Substitutions in an antibody against a bacterial MoaD/ThiS family protein

The target was a bacterial MoaD/ThiS family protein with this sequence: MISDHSPLGFLQTLRGKIAMKIEIEFIGFPVIYDLFPEGRHPYSFPGNSIPQLVEDLIVRYGQRLEEALRETGTKRMDPTILVRINGKFISKEEIAGWELGEGDQLTFLKLLAGG

The starting binder was an antibody Fv with these heavy and light variable domains: VH: QVQLTESGPGLVAPSQSLSITCTVSGFSLTIFIIHWVRQPPGKGLEWLVVIIGDDYKIYNSALKSRLSISKDNSKSQVFLKMNSLQTDDTAMYYCARMGYGDYWGQGTTLTVSS VL: DIELTQSPATLSVTPGDSVSLSCRASQSVSLYLHWYQQKSHESPRLLIKYASYLASGIPSRFSGSGSGTDFTLSINSVETEDFGMYFCQQGYDFPYTFGGGTKLEIK

Predicted structure:
Amino acid sequence: MISDHSPLGFLQTLRGKIAMKIEIEFIGFPVIYDLFPEGRHPYSFPGNSIPQLVEDLIVRYGQRLEEALRETGTKRMDPTILVRINGKFISKEEIAGWELGEGDQLTFLKLLAGG
Amino acid sequence: QVQLTESGPGLVAPSQSLSITCTVSGFSLTIFIIHWVRQPPGKGLEWLVVIIGDDYKIYNSALKSRLSISKDNSKSQVFLKMNSLQTDDTAMYYCARMGYGDYWGQGTTLTVSS
Amino acid sequence: DIELTQSPATLSVTPGDSVSLSCRASQSVSLYLHWYQQKSHESPRLLIKYASYLASGIPSRFSGSGSGTDFTLSINSVETEDFGMYFCQQGYDFPYTFGGGTKLEIK
Repeated sequence: MISDHSPLGFLQTLRGKIAMKIEIEFIGFPVIYDLFPEGRHPYSFPGNSIPQLVEDLIVRYGQRLEEALRETGTKRMDPTILVRINGKFISKEEIAGWELGEGDQLTFLKLLAGG
Repeated sequence: QVQLTESGPGLVAPSQSLSITCTVSGFSLTIFIIHWVRQPPGKGLEWLVVIIGDDYKIYNSALKSRLSISKDNSKSQVFLKMNSLQTDDTAMYYCARMGYGDYWGQGTTLTVSS
Repeated sequence: DIELTQSPATLSVTPGDSVSLSCRASQSVSLYLHWYQQKSHESPRLLIKYASYLASGIPSRFSGSGSGTDFTLSINSVETEDFGMYFCQQGYDFPYTFGGGTKLEIK
């Protein structure tokens, strides 16, 4: 749930989840090519972080996305996946704390895809 | 049948340019990625460069100023160019699909000699 | 760059011996360490992926172990076709790098 506030406080969230709208691209992921063909794809998810994006992708598309994006045997993103945001690579250390903005262009790149 | 084949000039004089072509078959360059690796005689392997999609290119930083890479998906070809050749650029040059199956070409020898 | 140091540089053995080859990384590469075999006048051939998984078609006498910075390739009962060069390769961070190699030769 994206942090929000309501004039009514706790009664219930009168505002639904606020979806972050970005564009995503996958390069070097042949096992999910039928889901995400070459190019950028509009994507909406609840949240503003790369880990939240990854979790939403896995929940929505299931095991193929999990195997594509996660380090085998863990809940962490595969550390060999490169992330490029708006034309700039970000470091492995920056991924977990990166705050995405509306309209960001995010590319996942995996150059040594497992067979 | 996955296959990769390198073709290049063989012998080149110092200061000139290298151009090598990797021709692939059995898979699409729109889906899979090709790496370039070289091996000087009697020595180890050195990763050079990769092209990802149409515009993403990642280079070995030590060689970045002299390397360029491009591809033609419709011809199933990847092109490696290296400028300002020196004698220590003498090596076997390989193209490879690393990961999702591991496939290497036979390599093409470049000799840089006056 | 992540430097991979292989030892020994040369290993002389008799067919039937069991051997271990070492690869040490200058910083952690987690499990993203791969092993290649290269025979004379041939292209490299992937043996082990992700430290411990046999590549397709590789005999079970080959095995890999390790994580982080220290990795081992083991060959149980070396056969004559196993003589050649062995390289480790890290796929954790750019530039991808290879070790200097271990030559496995007949005693």

All structures and binding effects described here were computed, and none was measured. Residues are numbered sequentially along each chain rather than by an antibody scheme, and those not marked heavy or light belong to the target.

The site centered on the target's C-terminal tail, Leu111 to Gly115. In the starting model, heavy Ile33, His35 and Met98 and light Phe94 and Tyr96 surrounded Leu111 and Leu112, while heavy Tyr100 and light Lys49 and Tyr50 hydrogen-bonded to the tail's backbone. On one flank, the heavy chain met Ile27, Pro30, Tyr33 and Arg84. On the other, the light chain met Glu71, Pro79, Thr80 and Lys92. Each design was compared with the parent sequence, meaning the best one found up to that point.

The first design changed light Tyr92 to Arg, and predicted affinity was far lower. This CDR-L3 tyrosine had packed against Pro79 and Lys92, with its backbone hydrogen-bonded to the lysine. The variant could not be placed reliably on the target. Arginine probably replaced the ring's packing poorly, and may have brought a positive charge too near Lys92.

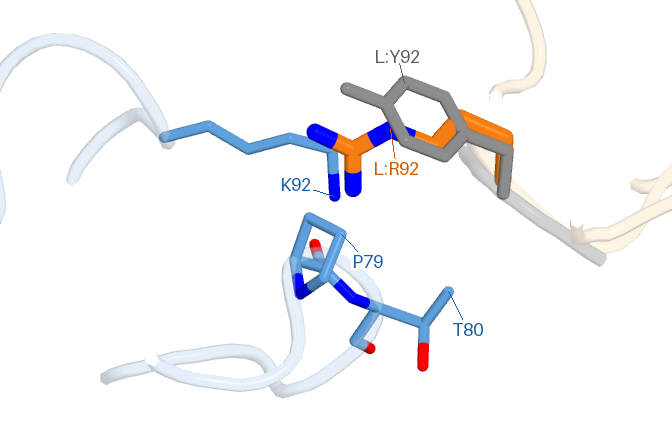
Light Tyr92 to Arg is overlaid on the parent pose near Pro79, Thr80 and Lys92, with the old side chain gray, the new one orange and target residues blue. Each close-up shows one of several predicted models, with close polar atoms joined by dashes; the text goes by what most predictions agree on, which may be fewer bonds.

Changing heavy Tyr56 to Asn, in CDR-H2, gave a predicted loss. The tyrosine had rested against Arg84, where an aromatic face can suit the flat, charged end of an arginine. The asparagine variant's pose was uncertain, but such a short side chain would be expected to give up that packing.

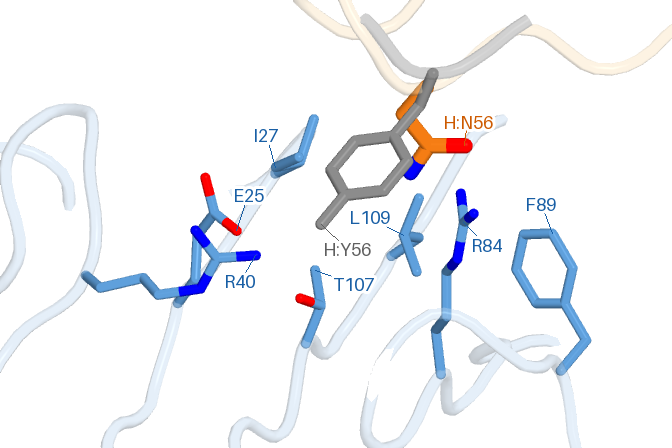
Heavy Tyr56 to Asn is overlaid on the parent pose near Glu25, Ile27 and Arg84.

With heavy Ile31 to Leu, the design scored far below the parent sequence. The isoleucine, in CDR-H1, had packed against Pro30 and Tyr33, and no dependable pose emerged without it. The two side chains match in size and are both hydrophobic, so the position of the branch may have mattered, though the contacts did not explain so large an effect.

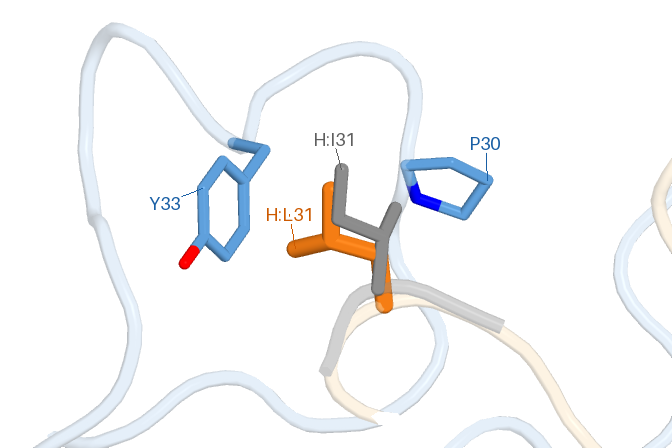
Heavy Ile31 to Leu is overlaid on the parent pose beside Pro30 and Tyr33.

Heavy Tyr56 to Glu came out behind in the prediction. Glutamate could in principle have paired with Arg84, but the model settled on no clear arrangement. Together with the asparagine result, this suggested that the broad ring offered something that smaller polar groups, even oppositely charged ones, did not.

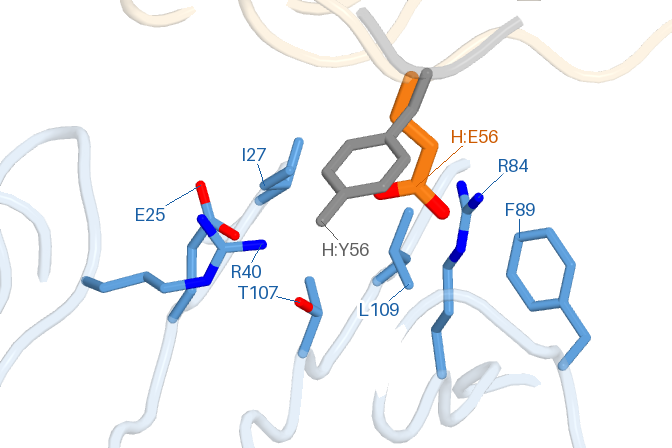
Heavy Tyr56 to Glu is overlaid on the parent pose near Glu25, Arg84 and Leu109.

After light Gly91 to Met, the antibody was predicted to bind much more weakly. The glycine, in CDR-L3, had only grazed Thr80 and Leu112, and the variant's placement was unreliable. The apparent gap may have been too small for methionine, or the loop may have needed glycine's backbone freedom.

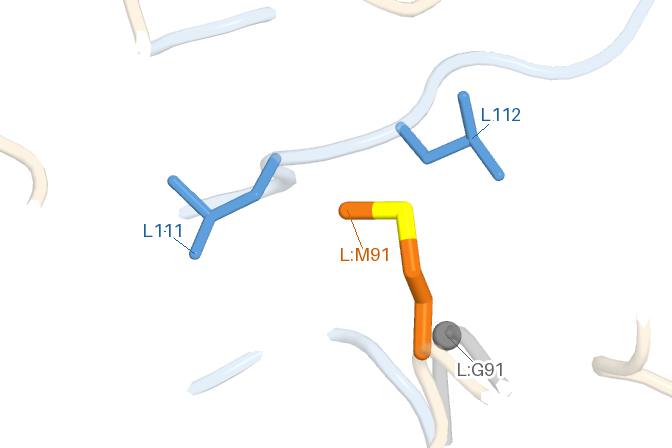
Light Gly91 to Met is shown with Leu111 and Leu112.

The next design combined heavy Ile34 to Leu, light Phe94 to Pro and light Tyr96 to Trp, and its predicted affinity was far higher. Heavy position 34 made no lasting target contact in either form. Light Pro94 gave up the phenylalanine's packing on Leu82 and Leu111, while light Trp96 kept the tyrosine's contacts with Leu111 and Leu112. Elsewhere, light His34 gained packing on Gly114, light Asp93 traded packing on Lys92 for a salt bridge, and heavy Ile58 lost contact with Phe89. The larger tryptophan ring may have covered the leucines better, and proline may have stiffened CDR-L3, but no substitution could be credited alone. All three were carried forward as the new parent sequence.

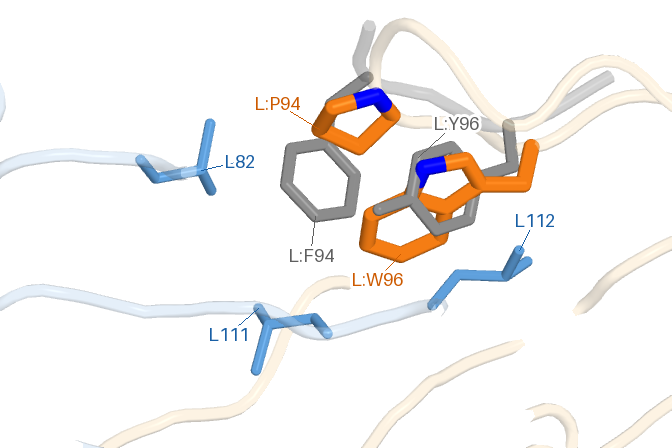
Light Tyr96 to Trp and light Phe94 to Pro are shown with Leu82, Leu111 and Leu112.

Heavy Gly99 to Ile brought a large predicted loss. This CDR-H3 glycine had lain lightly against Ala113 and Gly115, whereas the isoleucine only brushed Glu38 in a shifted pose. Heavy Ile31 left Pro30 and Tyr33 for Arg84, and heavy Phe32 also lost Pro30. Heavy Ile52 found Phe89 and heavy Tyr100 found Ile27, apparently without compensating. A branched side chain probably did not fit so close to the tail.

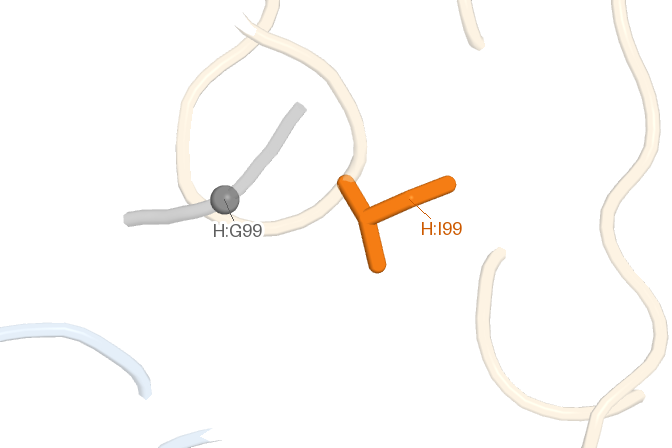
Heavy Gly99 to Ile is shown with the parent binder laid onto the new pose and no target residue near enough to draw.

A design carrying heavy Val50 to Arg, heavy Gly99 to Asn and light Tyr92 to His scored far below the parent sequence. Heavy Val50 had sat at the edge of Leu111, heavy Gly99 beside the tail, and light Tyr92 against Pro79 and Lys92. With no trustworthy pose, the causes could not be separated, although a bulky charge next to Leu111 was one plausible contributor.

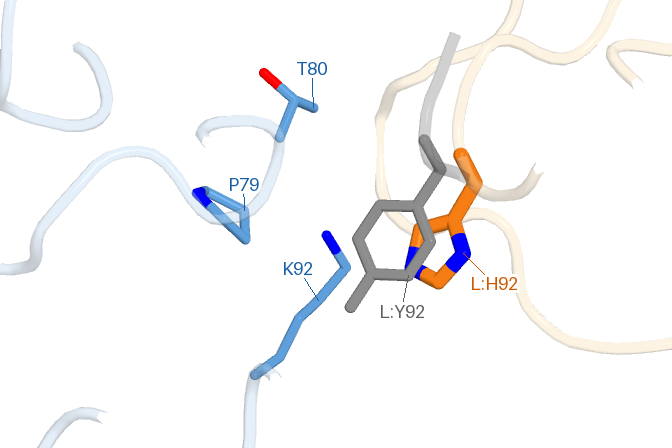
Light Tyr92 to His is overlaid on the parent pose near Pro79, Thr80 and Lys92.

Predicted affinity was lower for heavy Ile52 to Leu. In the parent, this CDR-H2 isoleucine packed against Ile27, and leucine reached Leu109 and Leu111 as well. Heavy Asp54 also gained a salt bridge to Arg84, while heavy His35 lost its packing on Leu112. That loss may have mattered, but the contacts gave no clear explanation, and touching more of the target was no guarantee of a predicted gain.

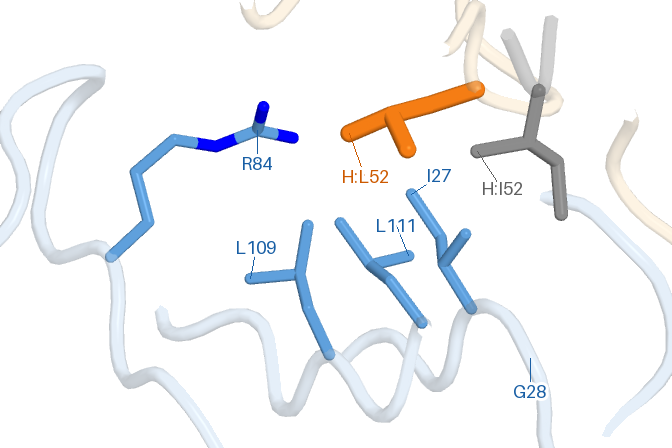
Heavy Ile52 to Leu is shown with Ile27, Arg84, Leu109 and Leu111.

Light Tyr32 to His, light Gln89 to Tyr and light Tyr92 to His together came out far behind in the prediction. Light Tyr32, in CDR-L1, had hydrogen-bonded to Glu71 and packed against Glu71, Pro79 and Thr80, sharing Pro79 with light Tyr92. Light Gln89 had scarcely reached Leu112. The new pose remained unresolved. The smaller histidines may have left the proline poorly covered, or the added tyrosine may have crowded the tail.

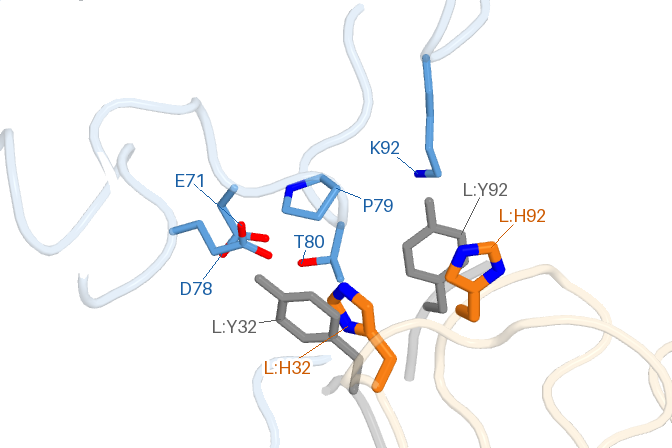
Light Tyr32 to His and light Tyr92 to His are overlaid on the parent pose near Glu71, Pro79, Thr80 and Lys92.

The design with light Tyr92 to Thr was predicted to bind much more weakly. Threonine kept no consistent contact where tyrosine had met Pro79 and Lys92, and light Tyr50 lost its packing on Gly114. Since threonine is neutral, charge repulsion could not be the whole story at this position. Loss of the ring's packing fitted both the threonine and arginine results.

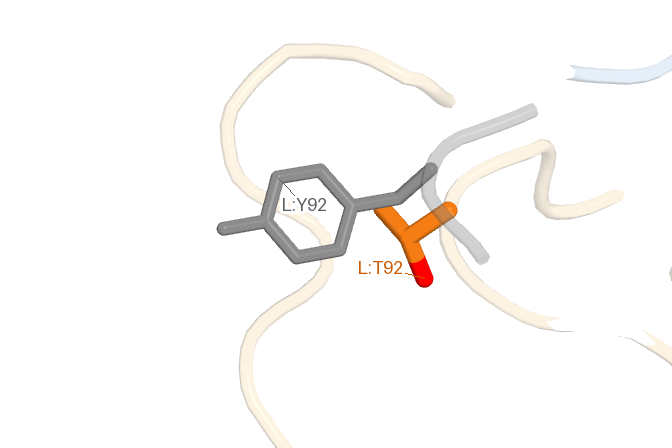
Light Tyr92 to Thr is shown with the parent binder laid onto the new pose and no target residue near enough to draw.

Combining heavy Gly99 to His, light Tyr92 to Arg and light Trp96 to Tyr produced a predicted loss. The antibody adopted a different pose, with heavy His99 against Ile27 instead of near the tail. Light Arg92 lacked the tyrosine's contacts with Pro79 and Lys92, and light Tyr96 met Leu112 and Ala113 rather than both leucines. With two other substitutions present, this did not establish the value of the tryptophan.

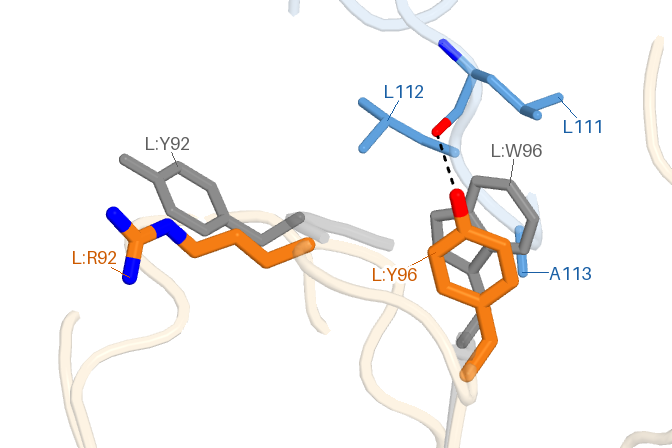
Light Trp96 to Tyr and light Tyr92 to Arg are shown with Leu111, Leu112 and Ala113, the parent binder laid onto the new pose.

For heavy Phe32 to Pro, light Tyr50 to Phe and light Tyr92 to Arg, predicted affinity was far lower. The pose again differed. Heavy position 32 left Pro30 and only skimmed Arg84 and Phe89, light position 50 moved from Gly114 to Gly28, Pro30 and Leu112, and light Arg92 had no stable partner. That arginine alone had caused a large predicted loss earlier, so little could be concluded about the other two substitutions.

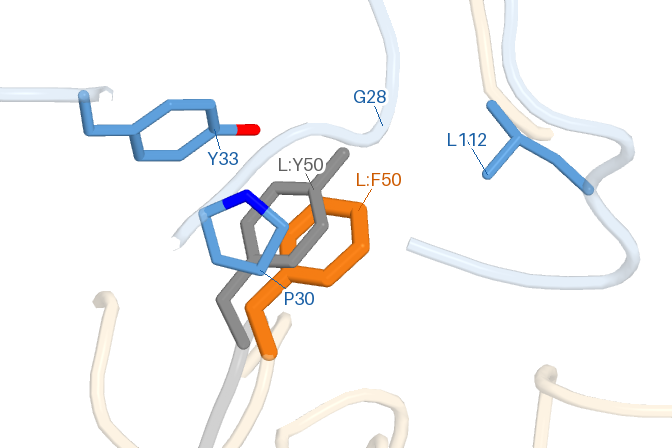
Light Tyr50 to Phe is shown with Gly28, Pro30, Tyr33 and Leu112, the parent binder laid onto the new pose.

Heavy Gly101 to Phe scored far below the parent sequence. Neither residue made persistent contact with the target, yet the pose changed. The effect was presumably indirect, with the bulky ring altering the shape of CDR-H3 or its fit against the light chain.

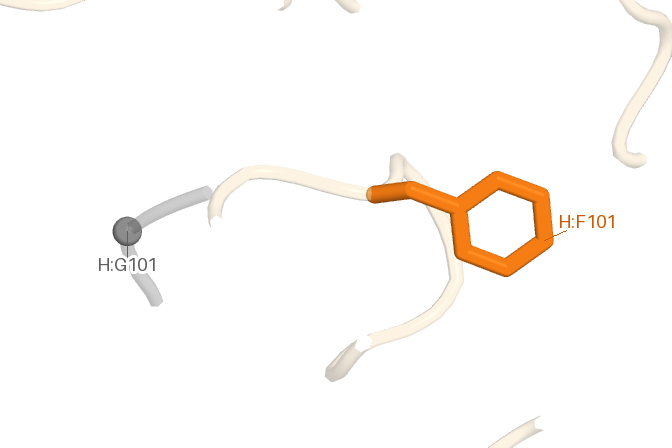
Heavy Gly101 to Phe is shown with the parent binder laid onto the new pose and no target residue near enough to draw.

Light Tyr50 to Arg came out far ahead in the prediction. The CDR-L2 tyrosine had packed against Gly114, whereas arginine made only glancing contact with Ala113. Elsewhere, heavy Met98 gained a backbone-to-backbone hydrogen bond with Gly114, and light Asp93 regained packing on Lys92. Removing the ring may have let the tail settle against CDR-H3. A positive charge might also have suited the nearby C-terminus, although the arginine formed no salt bridge. This substitution was kept.

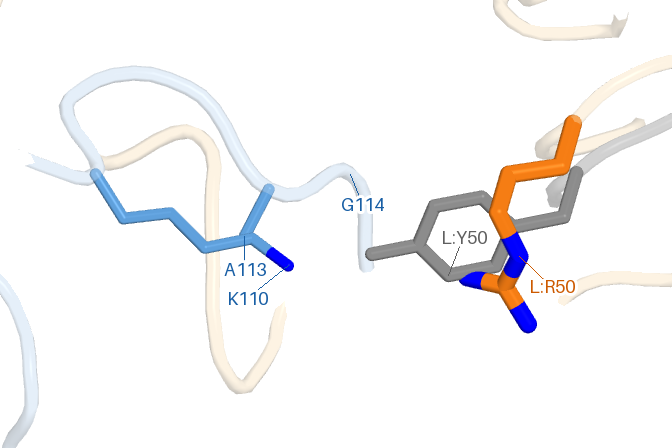
Light Tyr50 to Arg is shown with Lys110, Ala113 and Gly114.

That design was the best overall, carrying heavy Ile34 to Leu and light Tyr50 to Arg, Phe94 to Pro and Tyr96 to Trp. Its interface was modelled with confidence, and it was predicted to bind far more tightly than the starting antibody.

Its sequences were: VH: QVQLTESGPGLVAPSQSLSITCTVSGFSLTIFILHWVRQPPGKGLEWLVVIIGDDYKIYNSALKSRLSISKDNSKSQVFLKMNSLQTDDTAMYYCARMGYGDYWGQGTTLTVSS VL: DIELTQSPATLSVTPGDSVSLSCRASQSVSLYLHWYQQKSHESPRLLIKRASYLASGIPSRFSGSGSGTDFTLSINSVETEDFGMYFCQQGYDPPWTFGGGTKLEIK

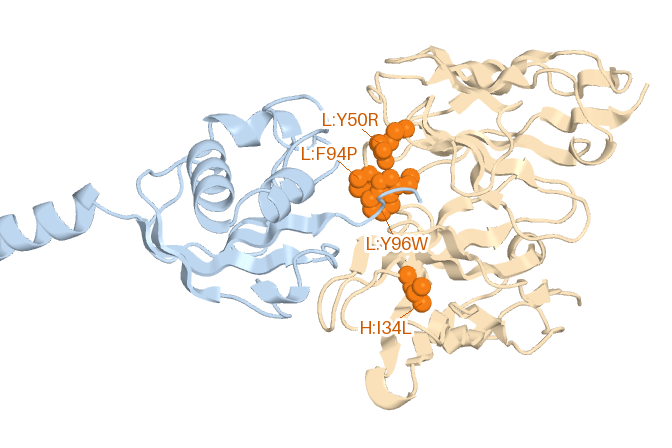
The whole final complex is shown with the target pale blue, the binder pale orange and side chains that differ from the start as orange spheres.

For this target, the predictions favored a hydrophobic enclosure for Leu111 and Leu112, supplied by heavy Ile33, Ile52 and Met98 and light Trp96, with hydrogen bonds to the tail's backbone from heavy His35, heavy Met98 and light Lys49. They preferred arginine to tyrosine at light 50, and favored light Pro94, light Trp96 and heavy Leu34 as a set. On the flanks, they favored tyrosine at light 92 against Pro79 and Lys92, tyrosine at heavy 56 against Arg84, and isoleucine over leucine at heavy 31 and 52. The best model also retained heavy Phe32 and Tyr100 on Pro30, light Tyr32 hydrogen-bonded to Glu71, and light Asp93 paired with Lys92. The predictions argued against trading the tyrosines at light 92 and heavy 56 for smaller polar or charged residues, and against adding bulk at light Gly91, heavy Gly99 or heavy Gly101, however little those glycines touched the target.